# Substitutions in a minibinder against a peptide/nickel transport ATP-binding protein

The target was a bacterial peptide/nickel transport system ATP-binding protein.

Target sequence: MADEATSGPLLELDRITQVFSTRRGEVRAVDDVTLRLGVGEVMCLVGQSGSGKSTTAKIASGLLRPSEGVVRFEGEDILGQRRPDKSRFKRFRRAVQYVHQDPYASLNPIQDVYSTLSAPLRRHGLVKNRSQARERVAELLAQVGLTPPETFMPKFPHQMSGGQRQRVAVARALTLEPRLIIADEATSMLDVSIRIGLLGMLTKLRTELGVGFMFITHDLAMAKYFGAEGDIAVMHEGKIVEYGPTLRVIGDPQDAYTQALLEAVPEADPDLARRKRAARTAAKAANADGAPASGAPAA

Starting minibinder: SEFEEEFKKLFEELVELFYKFLQTKDKKEEKKLYKEIKKLYKQLEKLYNEQVSSGGSISEETKQQMENVIPPQMKAARLYNQ

All structures and binding effects described here were computational predictions, and none was measured experimentally.

## Round 1: p.Ala76Arg

The substitution p.Ala76Arg was predicted to bind far worse than the starting design. Ala76, in the binder's third helix, had rested against target Glu229. Arginine might in principle have paired with that acid, but the variant could not be placed reliably on the target, suggesting too little room for a long side chain.

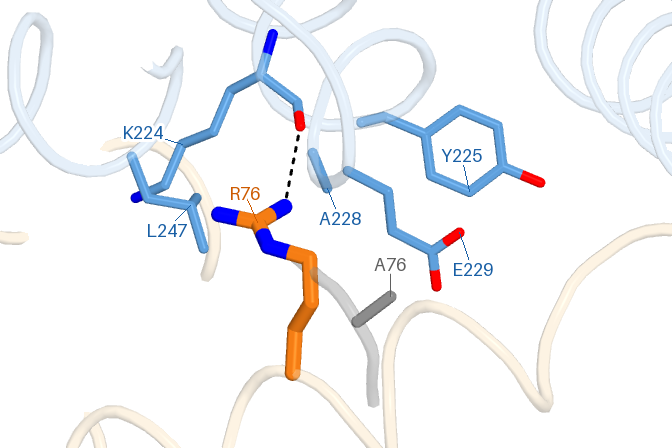
The p.Ala76Arg site, with the old side chain gray, the new one orange and target residues, including Tyr225, Ala228 and Glu229, blue. Each close-up shows one of several predicted models, with close polar atoms joined by dashes; the description keeps to bonds found in a majority of the models.

## Round 2: p.Leu22Gln

Predicted binding weakened sharply with p.Leu22Gln. In the binder's first helix, Leu22 had nestled against target Ala221, Lys224 and Tyr225, with a backbone hydrogen bond to Lys224. No dependable binding mode emerged for glutamine, whose polar amide was probably a poor match for this largely nonpolar surface.

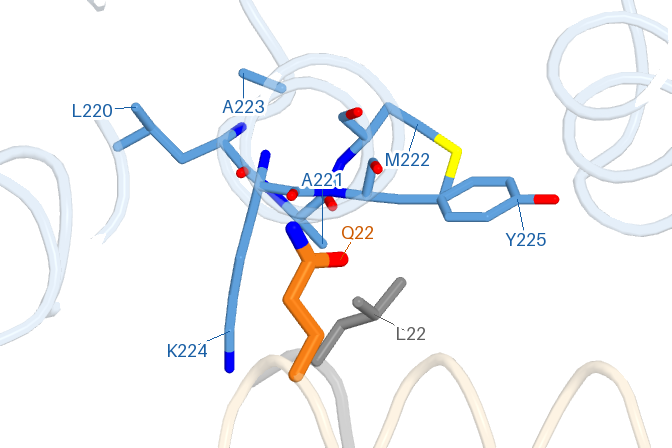
The p.Leu22Gln variant laid onto the earlier pose, near target Ala221, Lys224 and Tyr225.

## Round 3: p.Arg78Pro

The substitution p.Arg78Pro was predicted to be severely damaging. Binder Arg78 had only grazed target Leu247, yet the modelled complex became uncertain without it. Proline lacks a backbone amide hydrogen, so it most likely distorted the third helix just beside the interface residue Leu79.

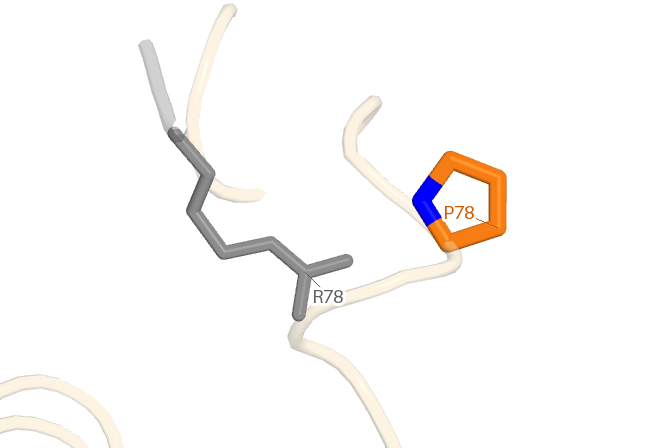
The p.Arg78Pro variant laid onto the earlier pose, with no target residue close enough to draw.

## Round 4: p.Gln23Asn

The substitution p.Gln23Asn was predicted to be tolerated, with essentially no change in binding. Gln23, in the binder's first helix, had brushed target Ala221 and Pro266, whereas the shorter asparagine lay against Val265. Either amide apparently suited this peripheral spot, and the starting design remained the current lead.

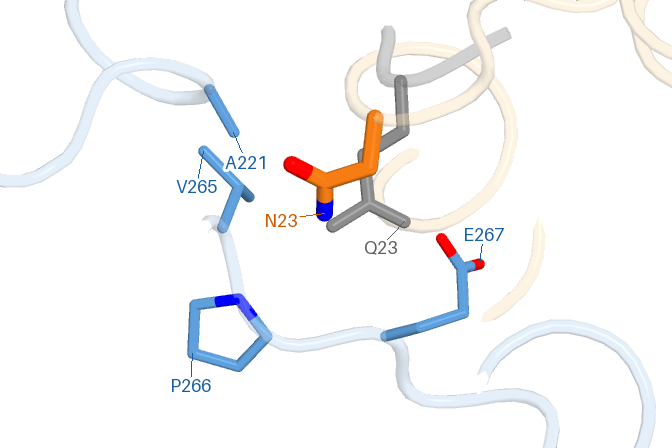
The p.Gln23Asn site with target Ala221, Val265 and Pro266.

## Round 5: p.Ala77Arg

With p.Ala77Arg, the design was predicted to bind much worse. Ala77, in the binder's third helix, had made glancing contact with target Lys224, Tyr225, Ala228 and Leu247. The arginine variant found no credible placement, plausibly because it brought bulk into a confined space and positive charge close to Lys224.

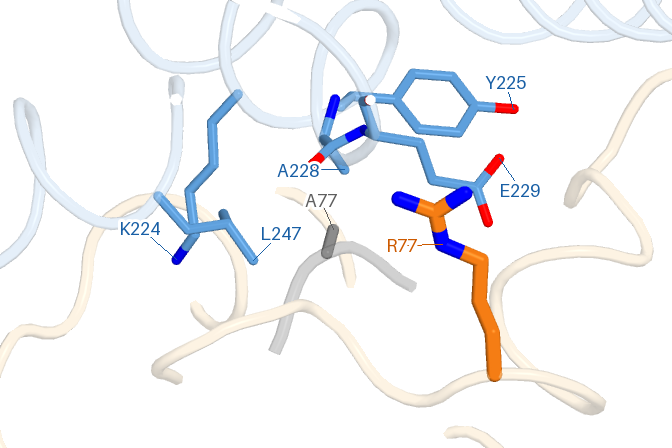
The p.Ala77Arg variant laid onto the earlier pose, near target Lys224, Tyr225, Ala228 and Leu247.

## Round 6: p.Gln73Glu

The substitution p.Gln73Glu was predicted to weaken binding. Gln73, in the binder's third helix, had leaned on target Thr203 and Tyr225, but glutamate kept no consistent contact, perhaps because its charge favored solvent.

The binder shifted, bringing its Tyr19 against target Asp219 and its Lys75 into a hydrogen bond with the backbone of target Tyr225. However, binder Glu30 lost its salt bridge to target Lys224, while binder Ala76 and Leu79 parted from target Glu229 and Gly251, respectively.

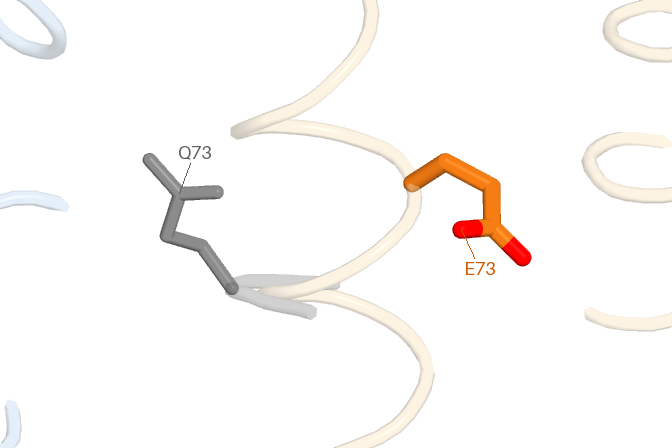
The p.Gln73Glu site, with the old binder laid onto the new pose and no target residue close enough to draw.

## Round 7: p.Phe21Trp

A large loss of binding was predicted for p.Phe21Trp. Phe21, in the binder's first helix, had only skimmed target Lys224, so lost contacts hardly explained why the variant's placement became unreliable. The larger indole may have disturbed the packing of the binder's own helices.

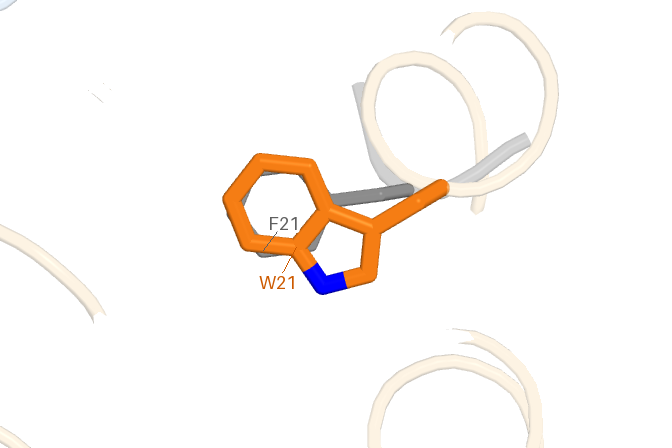
The p.Phe21Trp site, with no target residue close enough to draw.

## Round 8: p.Leu79Tyr

The substitution p.Leu79Tyr was predicted to weaken binding greatly. Near the end of the binder's third helix, Leu79 had fitted against target Lys224, Leu247, Ile250 and Gly251. Tyrosine yielded no trustworthy complex, suggesting that its long, rigid ring and hydroxyl suited this mostly hydrophobic patch poorly.

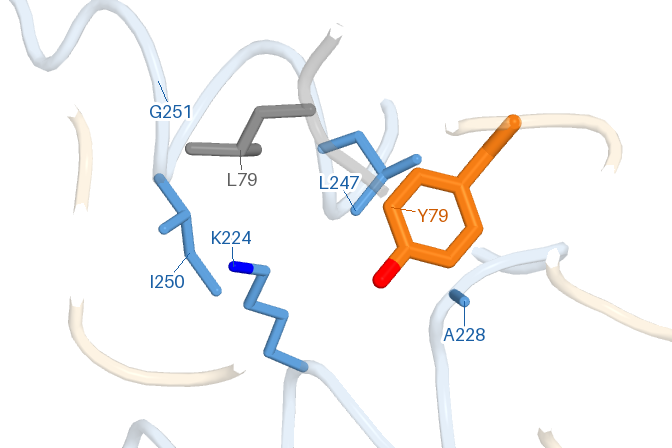
The p.Leu79Tyr variant laid onto the earlier pose, near target Lys224, Leu247, Ile250 and Gly251.

## Round 9: p.Leu14Met

The substitution p.Leu14Met was predicted to be advantageous, and this variant became the current lead. Neither side chain at this position in the binder's first helix made lasting contact with the target. Elsewhere, binder Glu67 gained a salt bridge to target Lys204. The more flexible methionine may have adjusted how the helices sat together, although the contacts did not establish that link.

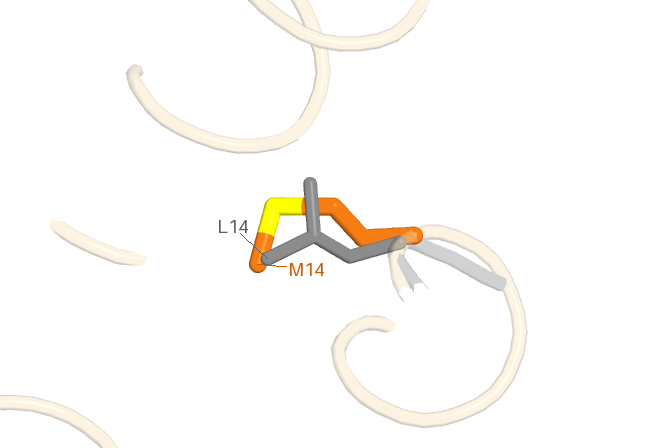
The p.Leu14Met site, with no target residue close enough to draw.

## Round 10: p.Tyr19Lys

Adding p.Tyr19Lys to the Met14 lead was predicted to be highly damaging. Tyr19, in the binder's first helix, had lain across target Val192, Asp219, Ala221 and Met222 and hydrogen-bonded to Asp219. Lysine left the binding mode unresolved. Although it could conceivably have paired with the aspartate, it probably could not replace the ring's broad nonpolar surface.

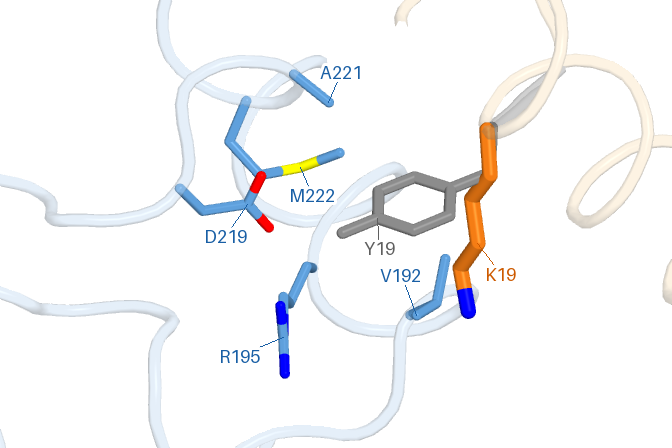
The p.Tyr19Lys variant laid onto the earlier pose, near target Val192, Asp219, Ala221 and Met222.

## Round 11: p.Val15Leu

The p.Val15Leu variant was predicted to bind worse than the current lead. Val15, in the binder's first helix, had contacted target Val192 and Ser193, while leucine kept only Ser193. The binder moved, and its Tyr19 lost the hydrogen bond to target Asp219. The extra length presumably nudged the helix out of a close fit.

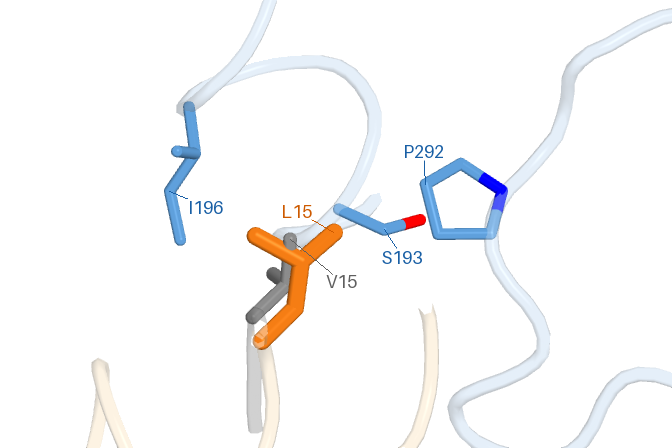
The p.Val15Leu site, with the old binder laid onto the new pose, near target Ser193 and Ile196.

## Round 12: p.Leu79Tyr

Made this time in the Met14 lead, p.Leu79Tyr was again predicted to bind far worse. Leucine's close fit against target Lys224, Leu247, Ile250 and Gly251 gave way to faint tyrosine contacts with Ala228 and Leu247. The binder shifted, its Lys25 settling against target Leu262 and its Ala76 leaving target Glu229. Together with round 8, this suggested that the patch could not comfortably accommodate the ring.

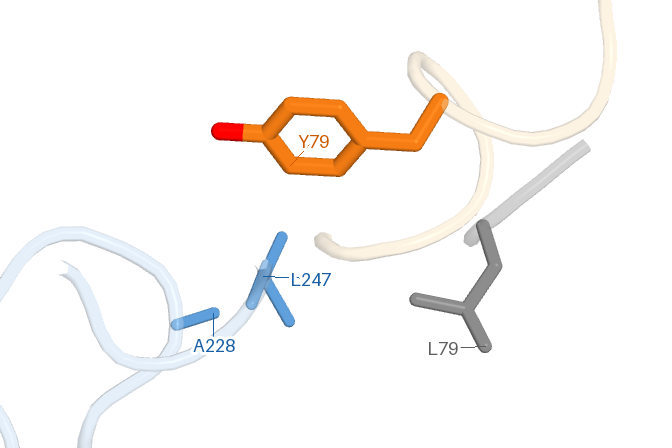
The p.Leu79Tyr site, with the old binder laid onto the new pose, near target Ala228 and Leu247.

## Round 13: p.Lys25Arg

The substitution p.Lys25Arg was predicted to strengthen binding and joined Met14 in the current lead. In the loop after the binder's first helix, Lys25 had only just reached target Leu262. Arginine lay against both Ile250 and Leu262, and binder Val69 gained contact with target Gly200. The longer reach and flat guanidinium group probably covered more target surface while preserving the charge.

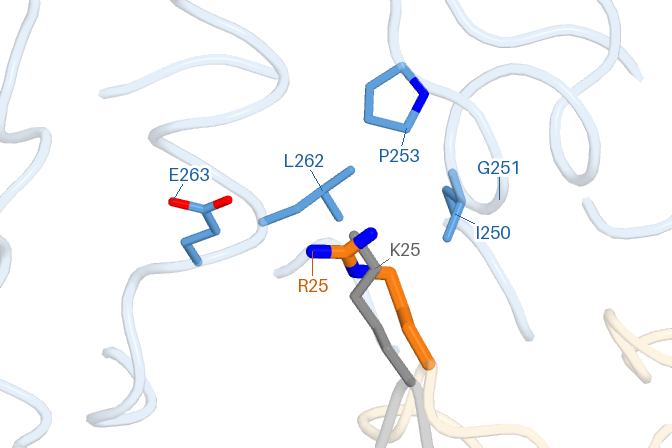
The p.Lys25Arg site with target Ile250, Pro253 and Leu262.

## Round 14: p.Leu17Phe

Predicted binding was about the same with p.Leu17Phe, and the current lead was kept. Neither leucine nor phenylalanine at this position in the binder's first helix engaged the target persistently. The ring was apparently accommodated without adding anything useful.

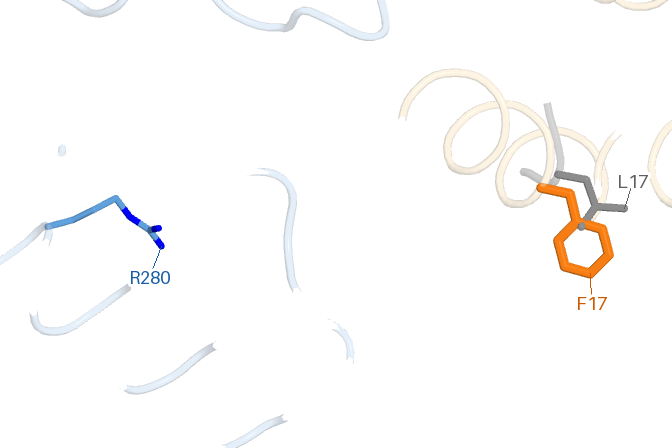
The p.Leu17Phe site with target Arg280.

## Round 15: p.Lys38Glu

With p.Lys38Glu, the design was predicted to bind better, and the substitution was carried forward. Position 38, in the binder's second helix, had no stable target contact before or after, but the binder repositioned. Its Asn68 now touched and hydrogen-bonded to target Lys204, and its Val69 met target Gly197.

In exchange, binder Tyr19 and Gln64 lost their hydrogen bonds to target Asp219 and the Gly145 backbone, respectively, and binder Arg25 no longer packed against target Ile250. Reversing a charge in this lysine-rich helix may have eased internal repulsion, but the contacts left the cause unclear.

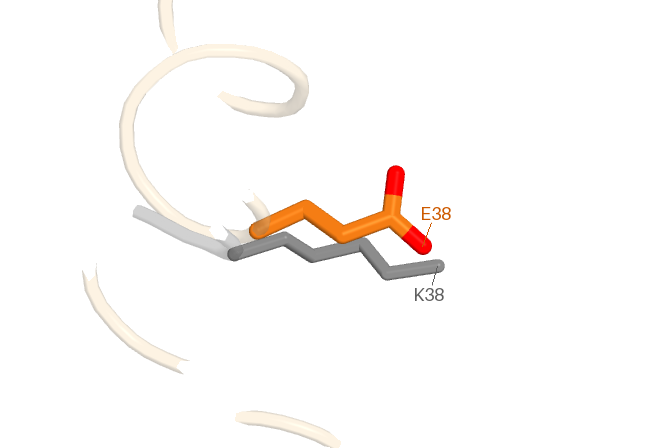
The p.Lys38Glu site, with no target residue close enough to draw.

## The final design

The best design was p.Leu14Met + p.Lys25Arg + p.Lys38Glu. It was predicted to bind far better than the starting design, and its interface was modelled with confidence.

Final sequence: SEFEEEFKKLFEEMVELFYKFLQTRDKKEEKKLYKEIEKLYKQLEKLYNEQVSSGGSISEETKQQMENVIPPQMKAARLYNQ

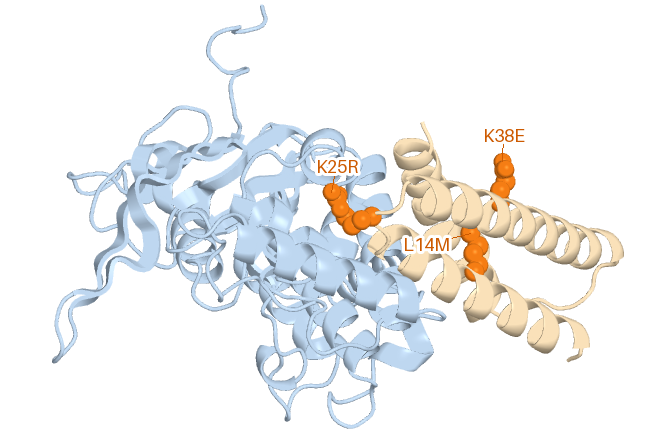
The whole final complex, with the target pale blue, the binder pale orange and side chains that differ from the start as orange spheres.

## What the predictions favored for this target

The predictions favored a nonpolar face on the binder's first helix: compact Val15 beside target Ser193, aromatic Phe18 against Ile196 and Tyr225, aromatic Tyr19 over Val192, Ala221 and Met222, and aliphatic Leu22 against Ala221, Lys224 and Tyr225. Tyr19's hydrogen bond was absent from the final model, so its ring probably mattered more.

On the third helix, they favored neutral Gln73, small alanines at 76 and 77, and Leu79 beside target Leu247. Binder Val69, Pro72 and Tyr80 also contributed packing, although they were never varied.

Polar contacts completed the final interface. Arg25, preferred over lysine, lay against target Leu262 and hydrogen-bonded to the Ile250 backbone. Binder Glu30 and Lys75 formed salt bridges with target Lys224 and Glu229, respectively, while binder Glu60, Asn68 and Tyr80 hydrogen-bonded to target Thr147, Lys204 and the Lys224 backbone, in that order. Away from the interface, Met14 and Glu38 were favored, apparently for indirect reasons.

The changes to avoid, according to the predictions, were lysine at 19, glutamine at 22, glutamate at 73, proline at 78, and the larger side chains tried at 15, 21, 76, 77 and 79.